# Redesigning a minibinder against hydrogenase maturation protease

The target is hydrogenase maturation protease from Actinomycetota.

Target sequence: MTTRILVAGIGNIFLGDDGFGSEVVRNAELPQDDPTVQVIDYGIRGMHLAYDLLEEWDTLVLVDAVPSQGHPGTLHVFQADHDSSPEANGLDGHSMDPAAVFASLRALGGQPPYTVVVGCEAGSVQEGIGLTEPVAQAVPRAARAVEEIVAALHGATSPTAETGC

Starting binder sequence: MPDRFRLPAGLSPRELSRIRAEALAAGRARLVPLPDGRSAVEIRRPDGVYFYPIERGLSIELPDDDSAEMIRAFVRLSRADARRRR

Here is the predicted structure of the unmutated complex.
């Protein structure tokens, strides 16, 4: 079976670098004619994402701004911890918290799928439209990373029948 | 324990993340289970094999340039580990 992948941009474009996820998913060049890949900019609509995750997705690719460790614009790829507290998964001032989305999903009777996060260290999440220069410069690299993650997930499922002997 | 086991010492979290990413891209790292249920990163280097436990799943920092091989390795190892735990 082909892996069903949801690519979700999250964040508030009115809070500076919190618009990172929205900008990346708008720039990612993913197959438009492949029903196993959906790309959605959720913005701040956490319940909408939670409802969509009630469907049978194999993988969630989440694109989000993350707390700075001192190097704004730095990209990270990591596996989400579905059982961590909201504080462990969220940014200060973040309008949408991935941990809160997963908690809502579980309250609705669903379970989070395998989740990969493409995160960018935020420079500023002050009110305002637009990314800081280091975060804006990371957008194309993040879009390429999302594309590569999706390709790798599909490649990992293709040879299953060939290794079954 | 045999002579090649080492833990990284004195390295910042960022330095550790970069070492993991470079080892993943070079095919010198894998996730291995520990008896206590945690995962550890096994890193093969010219001077030995290193193990260090991880608490929150695999994480890598992407370089400023082409990262496709790092990403492919991350997906392969992270997904295999997730399937093993289910």
């Amino acid at each position: 079976m082909t892996t069903r992948i949801l690519v979700a941009g999250i964040g508030n474009i009115f809070l500076g670098d919190d618009g990172f996820g929205s900008e990346v998913v708008r720039n990612a060049e993913l197959p438009q004619d492949d029903p196993t890949v959906q790309v959605i900019d959720y913005g701040i609509r956490g319940m909408h994402l939670a409802y969509d995750l009630l469907e049978e997705w194999d993988t969630l690719v989440l694109v989000d701004a993350v707390p700075s460790q001192g190097h704004p614009g730095t990209l990270h790829v990591f596996q989400a911890d579905h059982d961590s507290s909201p504080e462990a998964n969220g940014l200060d001032g973040h309008s949408m918290d991935p941990a809160a989305v997963f908690a809502s999903l579980r309250a609705l009777g669903g379970q989070p799928p395998y989740t990969v996060v493409v995160g960018c260290e935020a420079g500023s999440v002050q009110e305002g439209i637009g990314l800081t220069e280091p975060v804006a410069q990371a957008v194309p690299r993040a879009a390429r990373a999302v594309e590569e993650i999706v390709a790798a997930l599909h490649g990992a499922t293709s040879p299953t029948a060939e290794t079954g002997c | 324990m045999p002579d090649r086991f080492r833990l990284p010492a004195g390295l910042s979290p960022r330095e550790l993340s970069r070492i993991r990413a470079e080892a993943l891209a070079a095919g010198r790292a894998r996730l291995v289970p520990l008896p206590d249920g945690r995962s550890a990163v096994e890193i093969r280097r010219p001077d030995g094999v290193y193990f260090y436990p991880i608490e929150r799943g695999l994480s890598i920092e992407l370089p400023d340039d082409d990262s496709a091989e790092m990403i492919r390795a991350f997906v392969r190892l992270s997904r295999a580990d997730a399937r093993r735990r289910r």

All structures here are computed models, and the binding outcomes drawn from them are predictions rather than measurements.

## 1. Leu58Phe, Ile71Asp, Arg79Glu

Computationally, the binder carrying Leu58Phe, Ile71Asp and Arg79Glu binds far less favorably than the starting design, which remains the running best. The mutant cannot be placed reliably. Ile71, in the binder's second helix, originally rests against target Ala145, Glu148 and Ile149, where aspartate would bring a negative charge to a largely nonpolar patch beside another acid. The other two changes may also contribute.

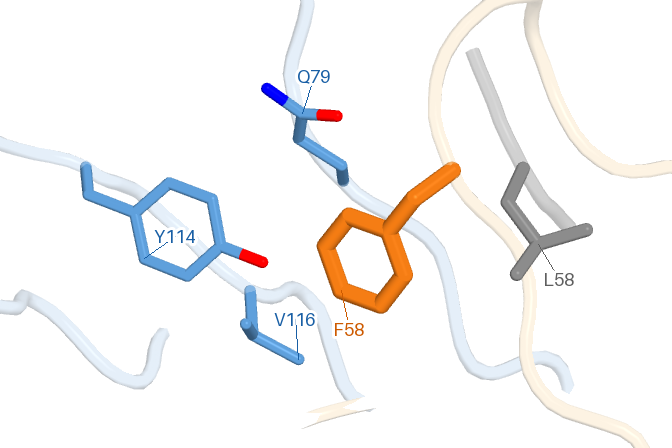
Leu58Phe, with the old side chain gray, the new one orange, and target Gln79, Tyr114 and Val116 blue. Here and below, any dashes link polar atoms that lie close in one sampled model; the discussion ignores those that don't recur across predictions.

## 2. Val75Ile, Arg79Leu, Ala80Arg

Bearing Val75Ile, Arg79Leu and Ala80Arg in its second helix, the binder is predicted to bind with about unchanged strength. Ile75 keeps valine's contacts with target Ile149, Ala152 and Leu153. Leu79 still lies against target Tyr114 and Leu153 but lacks arginine's hydrogen bond to the Leu153 backbone, suggesting that bond is dispensable. Binder position 80 makes no lasting contact either way. The changes are not kept.

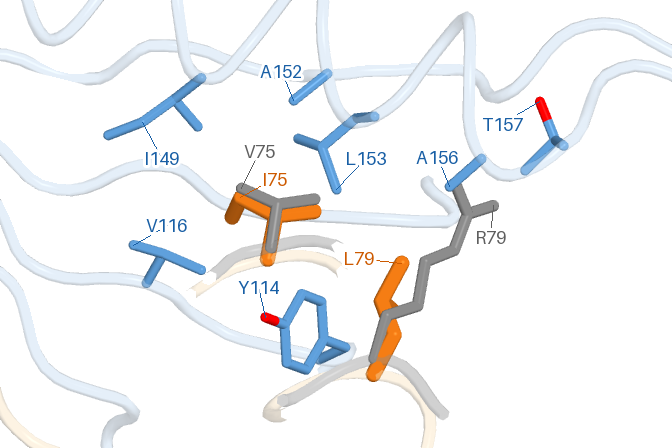
Val75Ile and Arg79Leu beside target Tyr114, Ile149, Ala152 and Leu153.

## 3. Ser59Leu, Ser78Tyr, Arg79Met

Computed against the running best, Ser59Leu, Ser78Tyr and Arg79Met are strongly negative for binding. Binder Ser78 hydrogen-bonds to target Tyr114, while the larger tyrosine reaches further, bonding to target Thr59 and the backbone of Tyr114 and Thr115. Met79 retains only packing against target Leu153, and Leu59 touches target Phe78 as serine does. The added contacts may not repay the cost of fitting a bulky ring and losing the arginine.

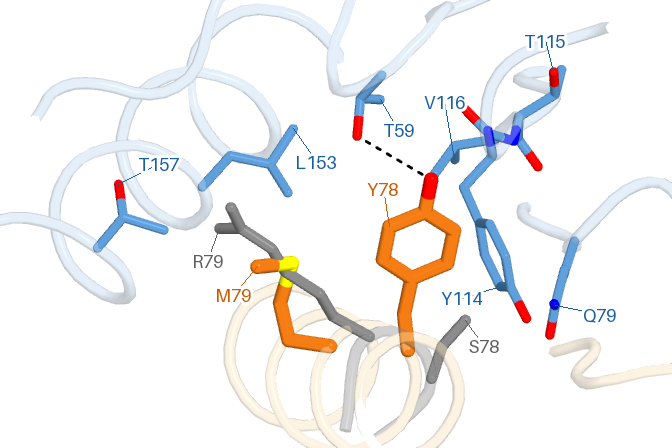
Ser78Tyr and Arg79Met with target Thr59, Tyr114, Thr115 and Leu153.

## 4. Phe5His, Glu55Asp, Met70Glu

Computationally, the binder carrying Phe5His, Glu55Asp and Met70Glu binds more favorably than the running best, and replaces it. Loop positions 5 and 55 and helix position 70 have no persistent target contact before or after. Elsewhere, binder Ile60 stops packing against target Val77, and binder Asp64 loses its salt bridge to target Arg141. The contacts do not explain the gain.

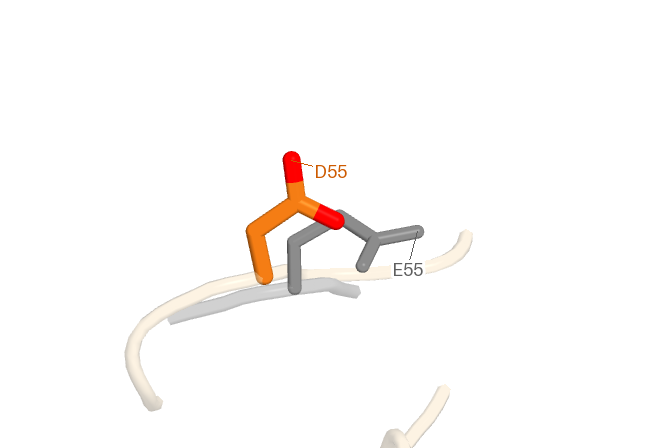
Glu55Asp, with no target residue near enough to draw.

## 5. Glu61Lys, Arg86Lys

With Glu61Lys and Arg86Lys, the binder is predicted to bind far less strongly, and its position on the target becomes uncertain. Glu61, on the binder's fourth strand, lies against target Thr74 and His76 in the running best, whereas the terminal Arg86 only grazes target Gln111. The charge reversal on the strand seems a likelier cause than the conservative swap at the tail.

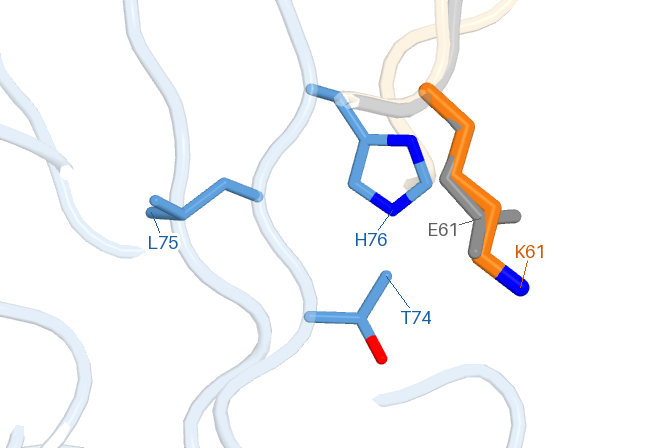
Glu61Lys beside target Thr74, Leu75 and His76.

## 6. Leu58Asn, Arg79Trp

The computed outcome of Leu58Asn and Arg79Trp is strongly negative for binding, with no dependable model of the complex. In the running best, loop residue Leu58 pairs its backbone with target Gln79, and binder Arg79 lies along target Tyr114 and Leu153. A rigid tryptophan may fit poorly where a flexible chain sits, or asparagine may alter the loop's shape.

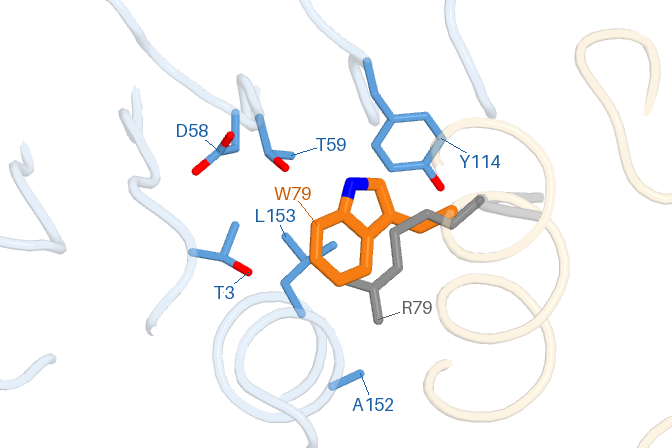
Arg79Trp among target Thr3, Tyr114, Ala152 and Leu153.

## 7. Leu58Ala, Val75Thr

Computationally, the binder carrying Leu58Ala and Val75Thr compares very unfavorably with the running best and finds no convincing placement. Threonine is about valine's size, but would put a hydroxyl against the nonpolar target residues Ile149, Ala152 and Leu153. Burying it is plausibly costly, though shortening binder Leu58 could also loosen the loop that pairs with target Gln79.

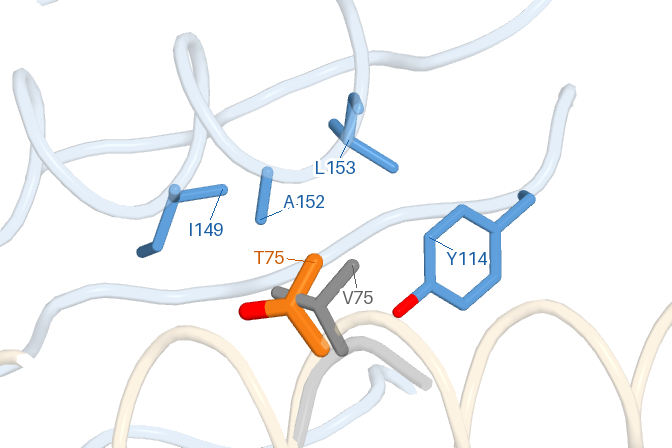
Val75Thr facing target Tyr114, Ile149, Ala152 and Leu153.

## 8. Pro63Asp, Ala82Thr, Arg86Asn

Bearing Pro63Asp, Ala82Thr and Arg86Asn, the binder is expected to bind much less strongly. The backbone of Asp63 hydrogen-bonds to target Arg141, which proline only brushes, and binder Asp64 regains its salt bridge there. Thr82 trades alanine's packing against target Tyr114 for a hydrogen bond to target Gln79, and Asn86 loses a glancing contact. The added polar bonds leave the decline unexplained, though lost proline rigidity or Tyr114 packing may outweigh them.

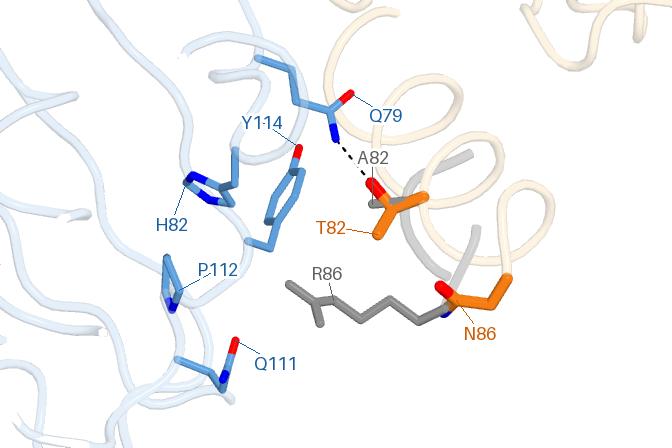
Ala82Thr and Arg86Asn with target Gln79, Gln111 and Tyr114.

## 9. Glu61Phe, Phe74Tyr

Computed against the running best, Glu61Phe and Phe74Tyr are strongly negative for binding. Phe61 keeps contact with target Thr74 but loses His76. Tyr74, in the binder's second helix, gains a hydrogen bond to the backbone of target Gln79 but leaves Val116. The whole binder shifts, and its Arg14 parts from target His71. This mutant alone cannot separate the two changes.

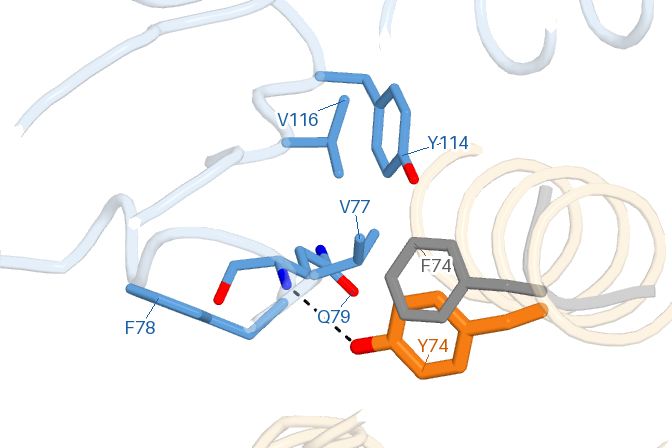
Phe74Tyr beside target Val77, Phe78, Gln79 and Val116.

## 10. Leu7Ala, Phe74Tyr

Computationally, the binder carrying Leu7Ala and Phe74Tyr binds more favorably and becomes the running best. Tyr74 keeps the ring against target Val77, Phe78 and Val116 while hydrogen-bonding to the Gln79 backbone. Binder Arg85 also bonds to target Gln79, although binder Leu58 and Arg79 lose their hydrogen bonds to the target backbone.

Loop position 7 has no stable target contact, so tyrosine is the more obvious contributor, but it is not tested alone. Its success here points to Glu61Phe as the likely problem in mutant 9.

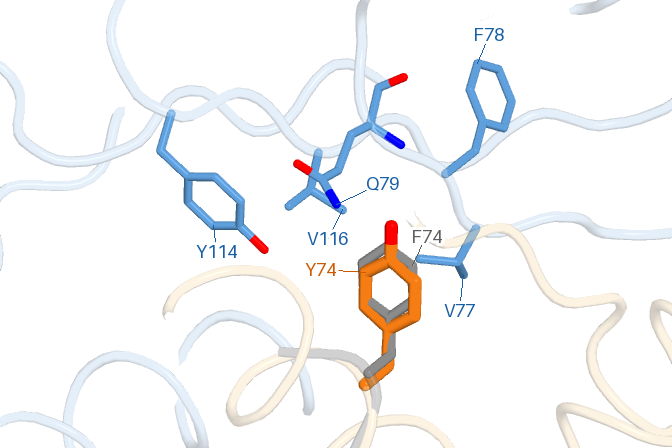
Phe74Tyr with target Val77, Phe78, Gln79 and Val116.

## 11. His5Tyr, Arg14Ala

With His5Tyr and Arg14Ala, the binder is predicted to bind far less strongly. Arg14, in the binder's first helix, leans on and hydrogen-bonds to target His71; alanine does neither. The binder shifts, and its Glu61, Leu62 and Ile71 each lose some packing. Since position 5 remains without a lasting contact, this suggests that Arg14 helps hold the binder's orientation.

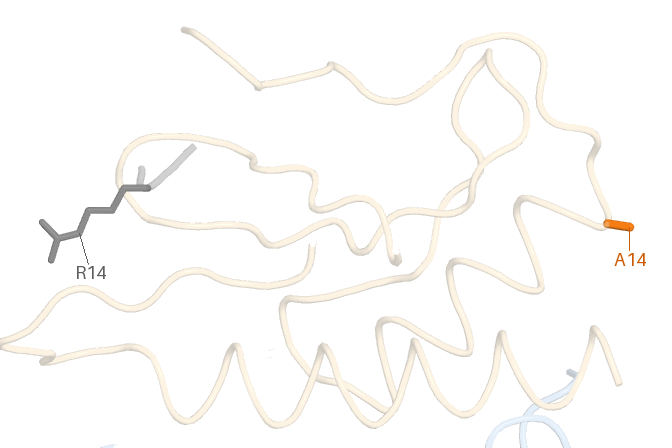
Arg14Ala, with the old binder overlaid on the new pose and no target residue near enough to draw.

## 12. Arg56Tyr, Arg79Thr

The computed outcome of Arg56Tyr and Arg79Thr is strongly negative for binding. Loop residue Arg56 hydrogen-bonds to the backbone of target Ala88, whereas tyrosine merely skims target Asp81. Thr79 keeps contact with target Tyr114, but binder Arg85 loses its bond to target Gln79. The lost bonds may matter, as may threonine's poor suitability for a helix.

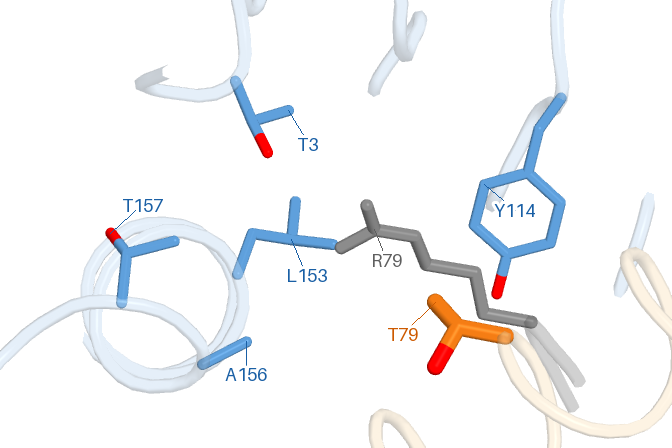
Arg79Thr near target Thr3, Tyr114 and Leu153.

## 13. Ile19Val, Arg20Ile

Computationally, the binder carrying Ile19Val and Arg20Ile binds more favorably than the running best, and both changes are carried forward. These first-helix positions have no sustained target contact in either form. Binder Ser78 gains a hydrogen bond to target Gln79, so the benefit may be indirect, but the contacts do not show how it arises.

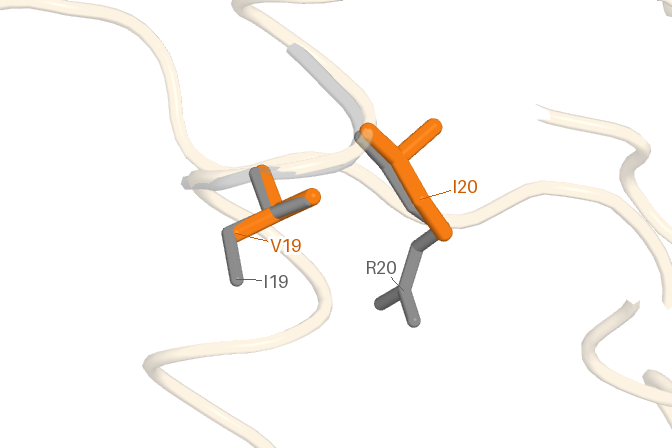
Ile19Val and Arg20Ile, with no target residue within drawing range.

## 14. Arg14Met, Ser59Ala, Val75Met

Bearing Arg14Met, Ser59Ala and Val75Met, the binder is expected to bind much less strongly. Met14 touches target Gln69 in place of arginine's hydrogen bond and packing with target His71, echoing the loss in mutant 11. Ala59 settles against target Phe78, and Met75 adds target Tyr114 and Val116 to valine's contacts. The extra packing apparently fails to compensate, and may itself crowd the helix.

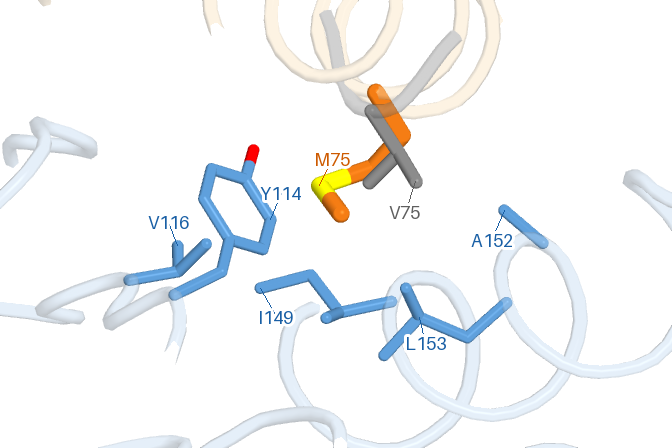
Val75Met among target Tyr114, Val116, Ile149, Ala152 and Leu153.

## 15. Leu58Thr, Ile60Leu

Computed against the running best, Leu58Thr and Ile60Leu are strongly negative for binding. Leu60 preserves the strand's backbone hydrogen bond to target Val77, and position 58 touches the target only lightly before and after. Binder Arg14, however, loses its bond to target His71. Beta-branched isoleucine may support the strand better than leucine, but the local contacts explain little.

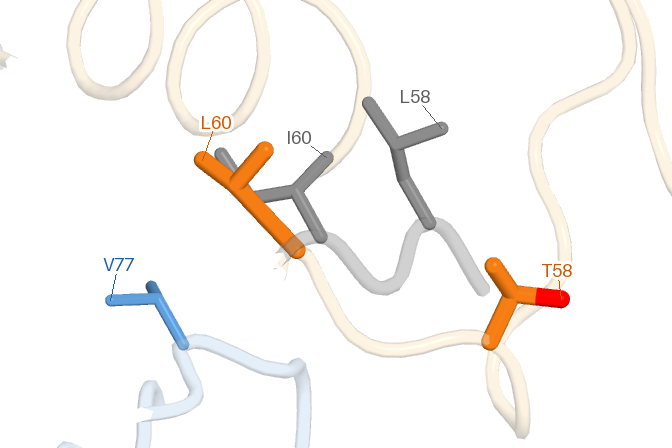
Ile60Leu and Leu58Thr beside target Val77.

## 16. Glu61Arg, Leu62Ala, Ile71Thr

Computationally, the binder carrying Glu61Arg, Leu62Ala and Ile71Thr binds far less favorably, and no trustworthy arrangement emerges. Alanine removes the loop side chain that covers target Leu75 and Val77. Threonine brings polarity toward target Ala145 and Ile149, and arginine reverses the charge beside target Thr74 and His76. Any of these could be damaging.

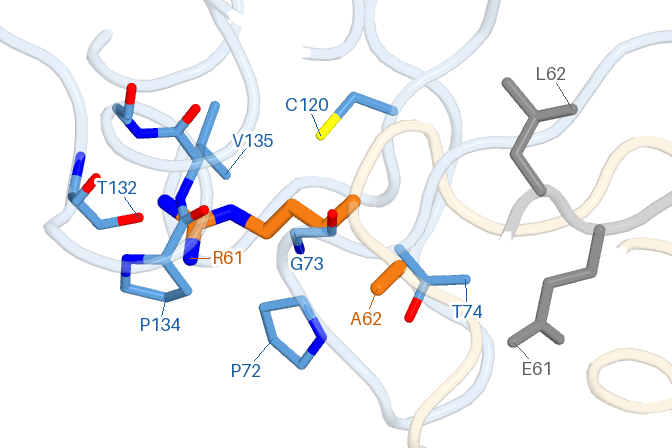
Leu62Ala and Glu61Arg, overlaid on the earlier design's pose, with target Pro72, Gly73, Thr74 and Pro134.

## The final design

The best design overall is mutant 13: MPDRHRAPAGLSPRELSRVIAEALAAGRARLVPLPDGRSAVEIRRPDGVYFYPIDRGLSIELPDDDSAEEIRAYVRLSRADARRRR

It carries Phe5His, Leu7Ala, Ile19Val, Arg20Ile, Glu55Asp, Met70Glu and Phe74Tyr. Its predicted binding is far better than the starting design's, and its interface is modelled with confidence. Of the changed residues, only Tyr74 steadily contacts the target.

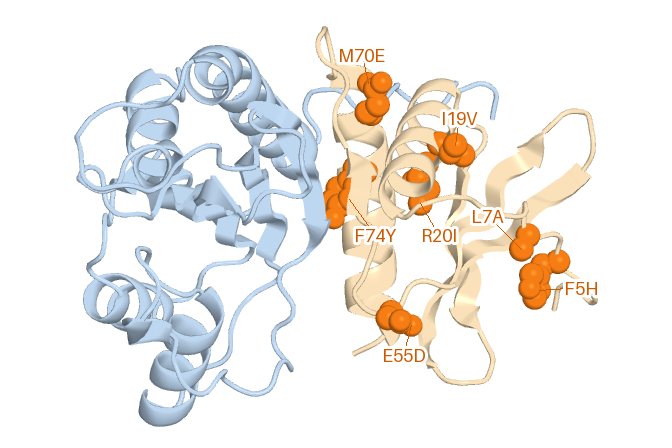
The final complex, with the target pale blue, the binder pale orange and side chains that differ from the start as orange spheres.

## What this target wants from a binder

The predictions favor a strand paired with the target's strand edge, beside a helix that covers a nonpolar surface. Binder Ile60 and Leu62 make backbone hydrogen bonds to target Val77 and Leu75, with Glu61 between them lying against target Thr74 and His76.

On the helix, aliphatic Ile71 and Val75 cover target Ala145, Ile149, Ala152 and Leu153, and isoleucine appears tolerated at 75. Position 74 suits an aromatic ring, with tyrosine adding a bond to the backbone of target Gln79. Small Ser78 and Ala82 fit beside target Tyr114, as does arginine or apparently leucine at binder position 79.

Around this core, the models favor polar partners: binder Arg14 with target His71, and salt bridges from binder Arg56, Asp64 and Arg72 to target Asp81, Arg141 and Glu148, respectively.

The predictions disfavor mutants with polar residues at binder positions 71 or 75, a positive or aromatic residue at 61, a bulky ring at 78 or 79, or replacements of Arg14, Leu58, Ile60 or Leu62. Each warning is an inference from changes made in combination. Added contacts alone do not ensure better predicted binding, and positions outside the interface are worth exploring while the core is preserved.